# Varying a nanobody against ribosomal protein bS16

The target is the bacterial small ribosomal subunit protein bS16.

Target sequence: MLATKIRLKRIGRRNRPFYRMVVMDSRSRRDGAAIEELGWYNPIDLDHSFSLKEERILHWLKDGAQTTEAAHKLLRRAGLAHRWHLIKQGLSENQVEKEMQKWKLNRDEVIQSRSVKKQKLDGEDNKDKKEKTDVPSEEEE

Starting nanobody, numbered sequentially along the chain: QLQLVESGGGLVQAGGSMRLSCAASRNVIDFILGWHRQAPGKQRELVAKIFGDIPLYADSVKGRFTISRDNTKNTVYLQMNSLKVEDTAVYYCAAINPYPPDQYWGQGTQVTVSS

The two are predicted to dock like this:
Amino acid sequence: MLATKIRLKRIGRRNRPFYRMVVMDSRSRRDGAAIEELGWYNPIDLDHSFSLKEERILHWLKDGAQTTEAAHKLLRRAGLAHRWHLIKQGLSENQVEKEMQKWKLNRDEVIQSRSVKKQKLDGEDNKDKKEKTDVPSEEEE
Amino acid sequence: QLQLVESGGGLVQAGGSMRLSCAASRNVIDFILGWHRQAPGKQRELVAKIFGDIPLYADSVKGRFTISRDNTKNTVYLQMNSLKVEDTAVYYCAAINPYPPDQYWGQGTQVTVSS
């Protein structure tokens, strides 16, 4: 039985971080080889873009992989942490998809509600630059 | 000291397909490769980018466009299917080296989609 960990590995130089999401053996040294590359995350670009191999991540989670806090935050932003939570509850694939549709709609309502509040404040003052137009993502070790 | 040369653009009918290529002058295996486009009077926008084998697409092209790379030829491709008139733009190849962070652009290739 393999003890595994899903984490973010930094590959950018100072001031220009770029991350790979990888799965590693938990017993490996910090600089050990990744078992598999699962995605990437660029926190510096305007969109804070990322791309994840969802099916491969779910495979490793089903195999018992643990996640670091930084990796988990990215999985939450992608909706994959919620999907995994539903799968662990024993929902069928159809039930999971139904619940994921609810999650997506609720996520859109929250984003839209925050946008309407910002537009009201900006309209009243008409002085503010938009500071937060994207989903926040905290970087951790 | 990295040159990017796009090819494959031209005129195509709506609903058609076209493949763009971008050849790099040296090894780009560790680069983030991508395509951006700029329509007349609009700002340049991301179309797709790829790091390793993992792509990211703009919502407007998802399901219609496929980015890929051939590391032996130092080339990135954009397969464009189900083209629409709104896909008309100059398409630019981009390469970003995260070690150190340098960004390189090609000169662009015109894609025109006629109705």

Every structure and binding effect described here is computed, and none is measured.

## The CDR2 and CDR3 loops

With the binder mutations I54->Q in CDR2 and Y99->F in CDR3, the predicted association with the target seems to deteriorate. One makes a hydrophobic side chain polar, and the other removes a hydroxyl from a ring. Neither this design nor the starting one can be placed reliably on the target, so contacts cannot explain the difference. The starting sequence remains the parent, the design on which the next mutations are made.

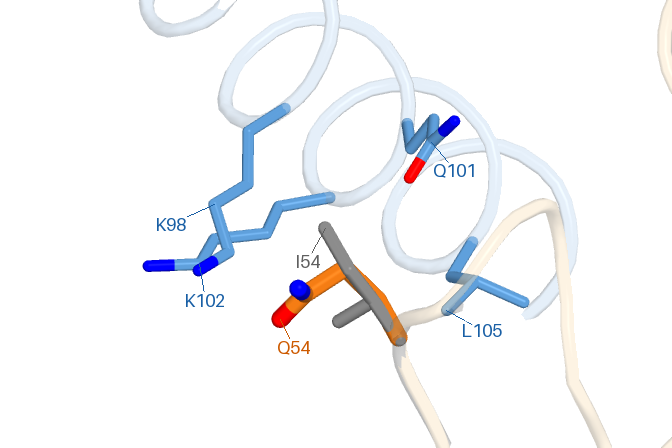
I54->Q near target K98, Q101, K102 and L105, with the parent laid onto the variant's pose, the old side chain gray, the new one orange and target residues blue. Here and below, any dashes link polar atoms that lie close in one sampled model; some don't hold up in repeat predictions, and the text doesn't count them.

The I96->Y and P100->S variant is a keeper, predicted to bind the target far better. With these CDR3 mutations the binder takes a defined pose, in which Y96 grazes target N42 and S100 brushes target R13 and R16. Such light contacts hardly explain so large a gain. Losing a rigid proline may let the loop settle differently, but neither mutation is tested alone. Both pass into the new parent.

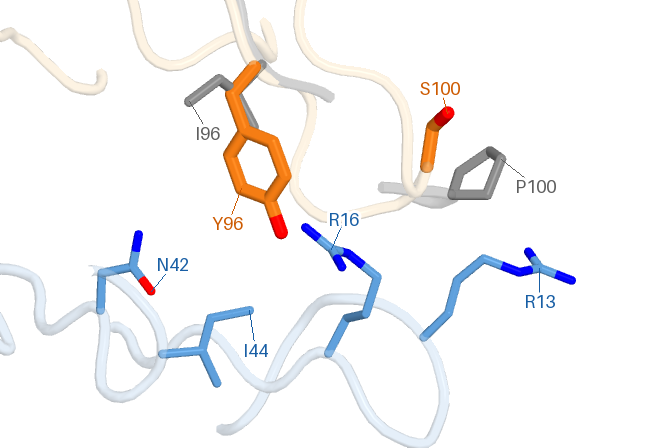
I96->Y and P100->S beside target R13, R16, N42 and I44.

For P101->W, the model expects binding to rise. The CDR3 proline only skims target R16, whereas tryptophan lies against target R13 and R16 and hydrogen bonds to the backbone of R16. A broad aromatic ring is a good partner for arginine, which plausibly outweighs the loss of contact between binder Y99 and target G12. W101 is carried forward.

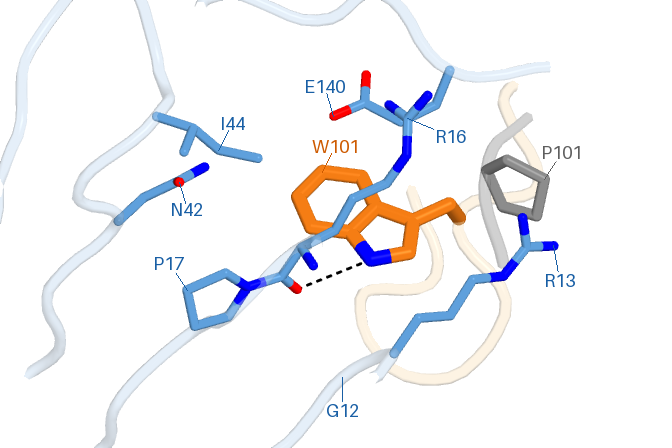
P101->W among target G12, R13, R16, P17, N42 and I44.

The model says that P98->E, S100->G and W101->S together greatly weaken the interface with the target. In the parent, P98 rests on target I11 and F18, W101 holds the two arginines, and S100 has no lasting contact. The variant has no dependable pose. Placing a charge against a hydrophobic patch is a likely cost, although the other two mutations may share the blame. The parent stays.

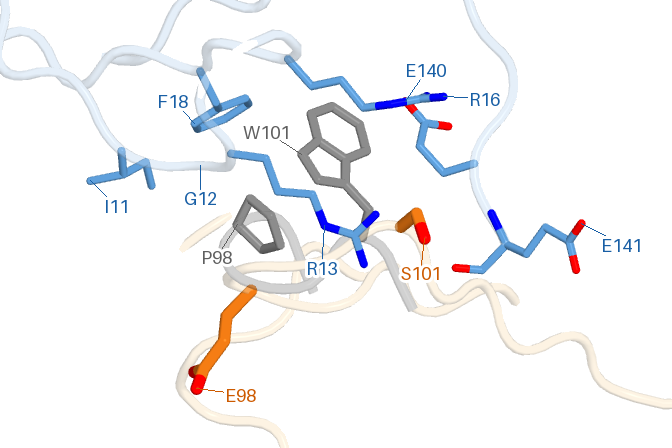
P98->E and W101->S laid onto the parent's pose, near target I11, G12, R13, R16 and F18.

## CDR2 and the strands around target W40

For the L56->Y variant, the computed verdict is an impaired binder. This CDR2 leucine fits against target W40, H48 and S51. Tyrosine keeps W40 but exchanges the other two for target S49, suggesting that a long, flat ring suits the site less well than a compact aliphatic group. L56 is retained.

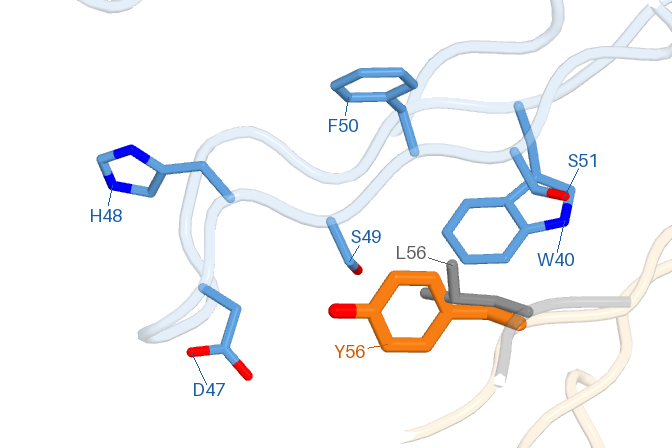
L56->Y beside target W40, D47, H48, S49, F50 and S51.

With F51->V, the binder appears in the model to bind the target much less tightly. Binder F51, in CDR2, spans target I11, F18 and W40, all hydrophobic strand residues, and with valine no reliable pose emerges. Valine is also hydrophobic, so this patch probably needs the reach and broad face of the ring. The parent keeps F51.

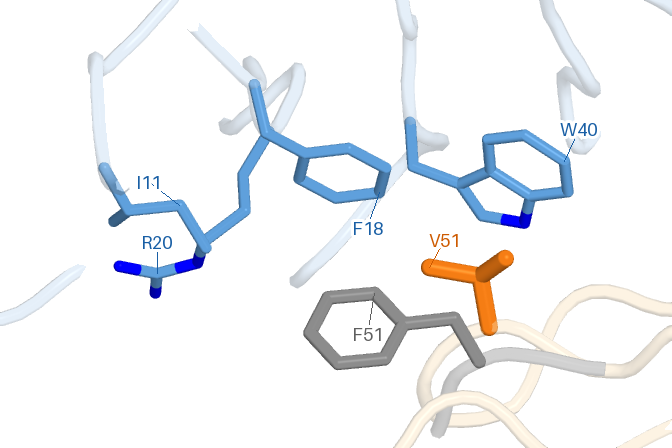
F51->V laid onto the parent's pose, with target I11, F18, R20 and W40.

With K49->R, I54->V and D102->E, the modelled association seems to deteriorate sharply. In the parent's CDR2, K49 leans on target W40 and forms a salt bridge with target D45. I54 nestles among target L38, G39, W40, S51 and K53, and its backbone hydrogen bonds to W40. D102, in CDR3, has no stable partner.

All three mutations are conservative, yet the variant cannot be placed with confidence and is set aside. The two CDR2 sites may depend on exact shape as well as on charge or hydrophobicity.

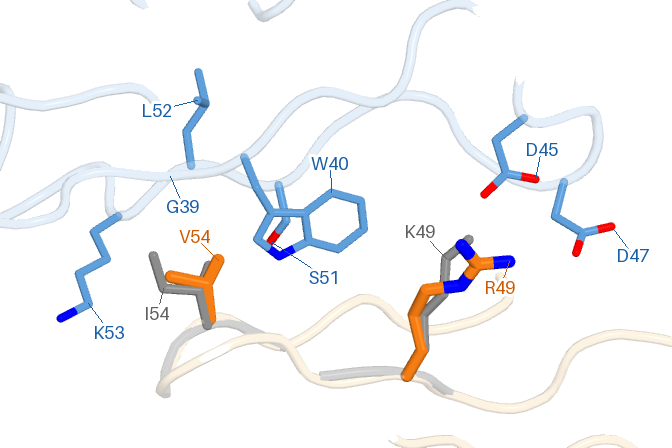
K49->R and I54->V laid onto the parent's pose, near target G39, W40, D45, D47, S51 and K53.

The I32->T, I54->T and Q103->L variant is one to drop, as it is predicted to bind far worse. In the parent, I32 of CDR1 touches target F18, I54 sits in its cluster around target W40, and Q103 of CDR3 makes no consistent contact. The variant finds no settled pose. Threonine is branched like isoleucine but smaller and polar, so it may undermine both packing sites, though the effects cannot be separated.

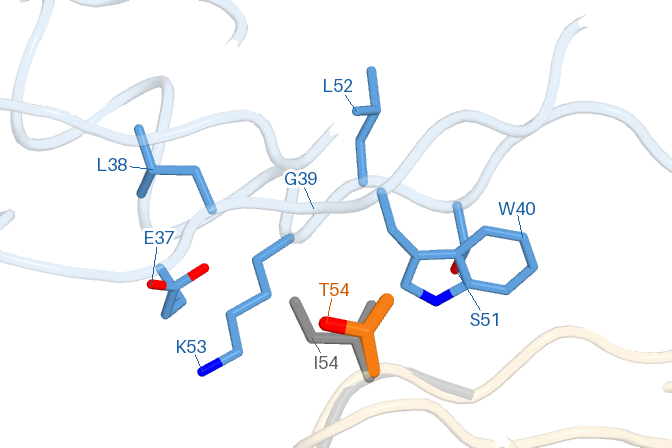
I54->T laid onto the parent's pose, among target E37, L38, G39, W40, S51 and K53.

For I54->F, L56->I and W101->G, the model expects binding to fall. F54 keeps the backbone hydrogen bond to target W40 but trades target S51 for E37. I56 retains the leucine's partners and adds target F50. G101 gives up the tryptophan's packing and hydrogen bond, leaving only a faint touch on target R16. The cost could lie in either loop, and the parent is unchanged.

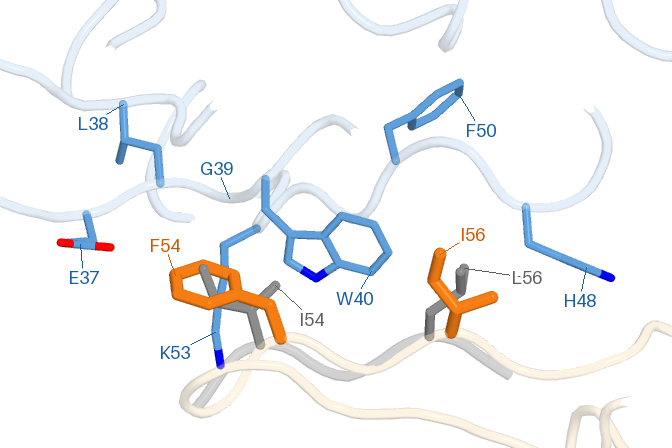
I54->F and L56->I with target E37, L38, G39, W40, H48, F50 and K53.

According to the model, I54->L, Y57->K and S100->D weaken the interface severely. L54 preserves the backbone hydrogen bond but no longer reaches target L38 or S51, and binder W101 slips off target R13. Binder positions 57 and 100 have no persistent contact before or after. Thinner packing may account for part of the loss, and the new charges could act indirectly on loop shape. None of the three is kept.

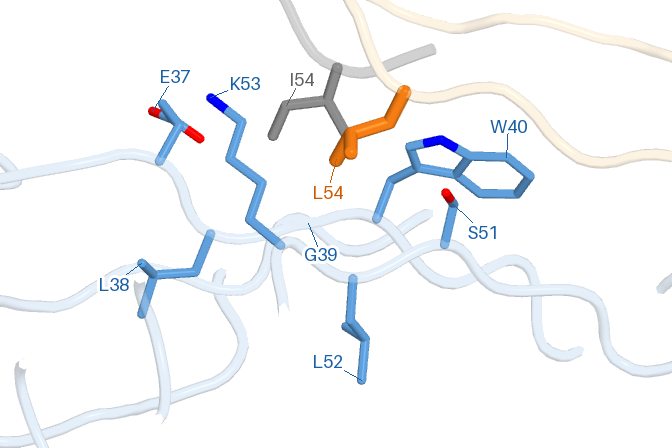
I54->L beside target E37, L38, G39, W40, S51, L52 and K53.

For the variant carrying D53->T, Y99->R and D102->F, the predicted verdict is a badly impaired binder. The parent's D53 forms a salt bridge with target K53, its Y99 covers target I11, and its D102 has no regular partner. Threonine removes the charge that the bridge needs, and arginine brings a charge to a hydrophobic contact. Either could explain why the pose becomes uncertain, and the parent stands.

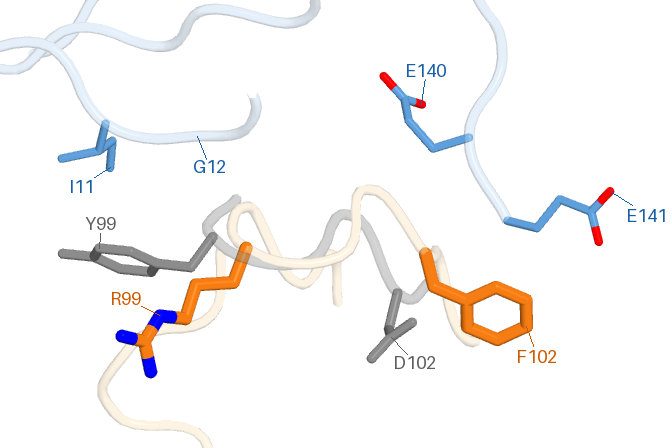
Y99->R and D102->F laid onto the parent's pose, near target I11, G12, E140 and E141.

With I54->F alone, the modelled binder appears to hold the target less tightly. The ring again gains target E37 and loses S51. Nearby, binder D53 loses its salt bridge to target K53 and binder L56 leaves target S51, while in CDR3 W101 picks up target N15. The bulkier side chain seems to disturb its CDR2 neighbours, so I54 stays. This mutation could also account for the earlier decline when it came with L56->I and W101->G.

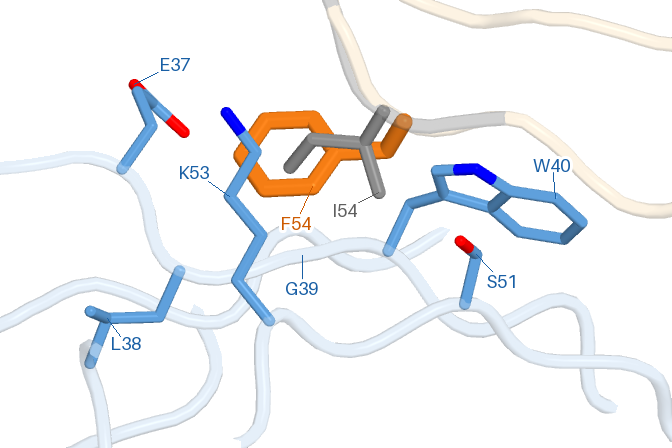
I54->F among target E37, L38, G39, W40, S51 and K53.

## CDR1, the end of CDR3 and their neighbours

With D102->K, the predicted association seems to hold. The pose shifts, but neither aspartate nor lysine engages the target steadily, which may be why this CDR3 position tolerates a charge reversal. With nothing gained, the parent keeps D102.

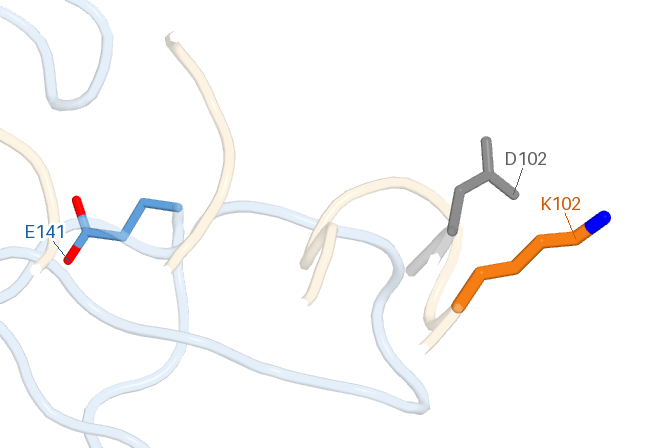
D102->K near target E141.

The I32->L variant earns its place, as it is expected to bind the target better. Isoleucine at this CDR1 position touches target F18, whereas leucine meets target W40, and binder L56 lets go of target S51. Moving the side chain's branch one carbon outward may help it join the CDR2 residues gathered around that tryptophan. This design becomes the parent.

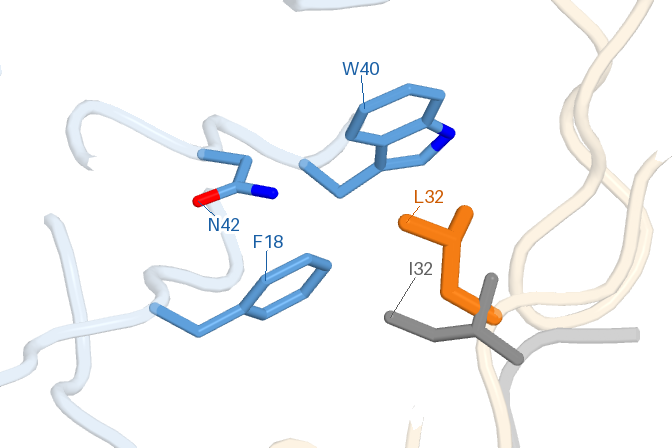
I32->L with target F18, W40 and N42.

For L32->F, D53->N and L56->I, the model expects binding to fall steeply. In the parent, both leucines press on target W40, L56 also meets target S49, and D53 pairs with target K53. The variant has no trustworthy pose. Reshaping two contacts with W40 while neutralizing the salt bridge may be more than the site can absorb, though no single mutation can be blamed. All three are discarded.

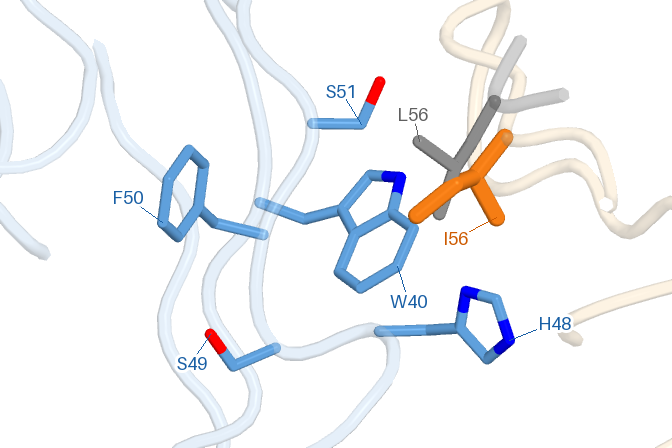
L56->I beside target W40, H48, S49, F50 and S51.

The model says that W101->G, D102->E and Q103->D strengthen the interface with the target. The parent's W101 lies against target R13, N15 and R16 and hydrogen bonds to the R16 backbone. G101 merely brushes the two arginines, and binder positions 102 and 103 lack stable contacts in both designs.

The contacts therefore do not explain the gain. A more flexible, more acidic CDR3 might suit this positively charged target loop through longer-range attraction, as an alternative to aromatic packing. All three mutations enter the parent together.

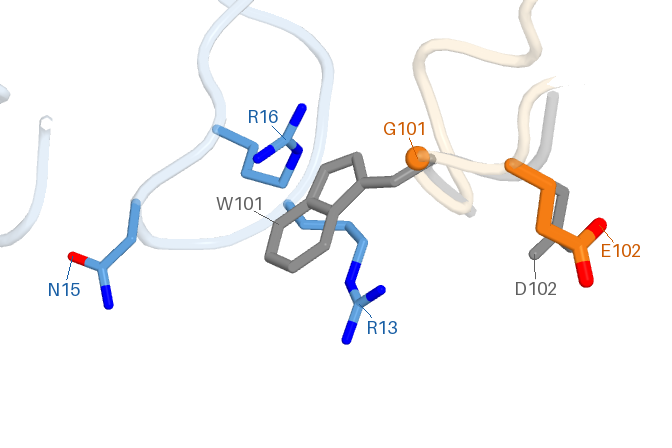
W101->G and D102->E near target R13, N15 and R16.

For P55->N, the modelled verdict is a poorer binder. Both residues make the same backbone hydrogen bond from CDR2 to target S51, and binder I54 even gains contact with target E37, so lost contacts are not the evident cause. Proline may help by holding the backbone in a shape ready to bind. P55 remains.

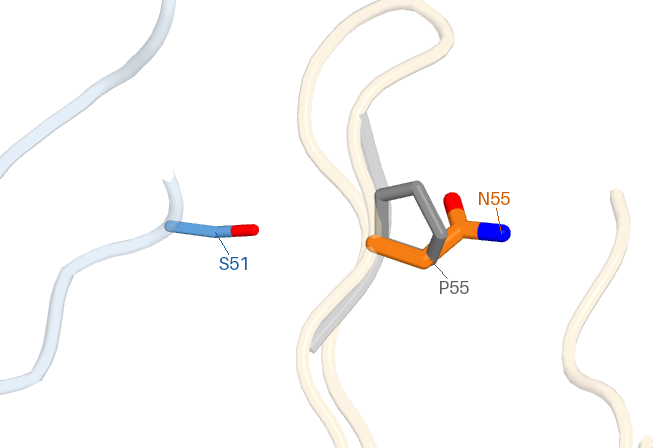
P55->N beside target S51.

With L32->K, the binder appears, by prediction, to bind the target far less tightly. Lysine contacts target F18 in place of the leucine's partner W40, and the pose moves. A charged group is probably costly to bury beside these aromatic rings, where both isoleucine and leucine fare better. The parent keeps L32.

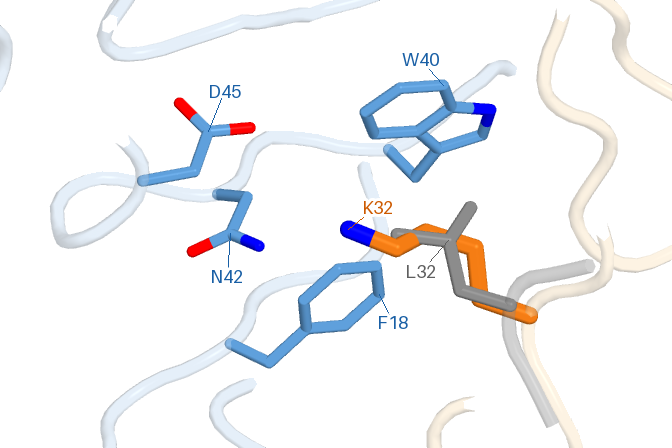
L32->K among target F18, W40, N42 and D45.

## The whole interface

The best design carries I32->L, I96->Y, P100->S, P101->G, D102->E and Q103->D. It is predicted to bind far better than the starting nanobody, and its interface is modelled with confidence.

Final sequence: QLQLVESGGGLVQAGGSMRLSCAASRNVIDFLLGWHRQAPGKQRELVAKIFGDIPLYADSVKGRFTISRDNTKNTVYLQMNSLKVEDTAVYYCAAYNPYSGEDYWGQGTQVTVSS

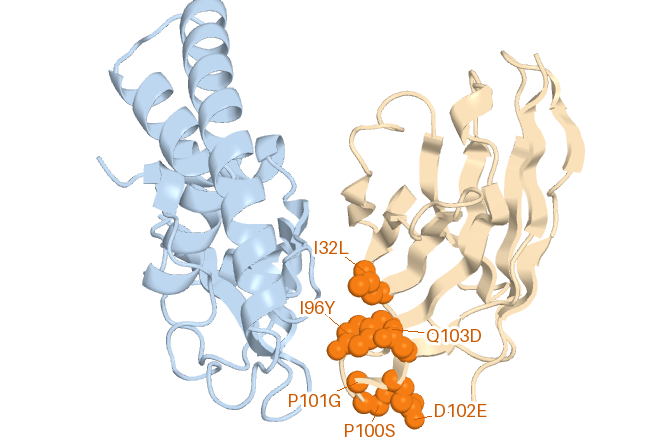
The final complex, with the target pale blue, the binder pale orange and side chains that differ from the start shown as orange spheres.

The predictions favor a binder that surrounds target W40, using L32, K49, F51, I54 and L56. Leucine does best among the residues tried at binder positions 32 and 56. Position 51 favors an aromatic ring, which in the final design also meets target F18 and R20. Position 54 favors isoleucine: every design replacing it fares worse, although only phenylalanine is tested alone.

Polar contacts frame this core. Binder K49 pairs with target D45 and hydrogen bonds to target S49, while binder D53 pairs with target K53, suggesting a positive side chain at the first position and a negative one at the second. The backbones of binder I54 and P55 bond to target W40 and S51, respectively, with proline preferred over asparagine at 55.

In CDR3, the predictions favor nonpolar cover for the target's hydrophobic patch, with P98 on target I11 and F18, and Y99 on I11. Binder Y96 and S100 help as a pair, and the final S100 makes a backbone hydrogen bond to target R13. Beside the target's arginines, tryptophan at 101 does better than proline, and glycine followed by two acidic residues does better still.

The changes to avoid, by these predictions, are shrinking binder F51, putting rings at 54 or 56, and bringing charge into hydrophobic contacts such as position 32. Designs that alter either salt-bridging residue also fare badly, though always alongside other mutations.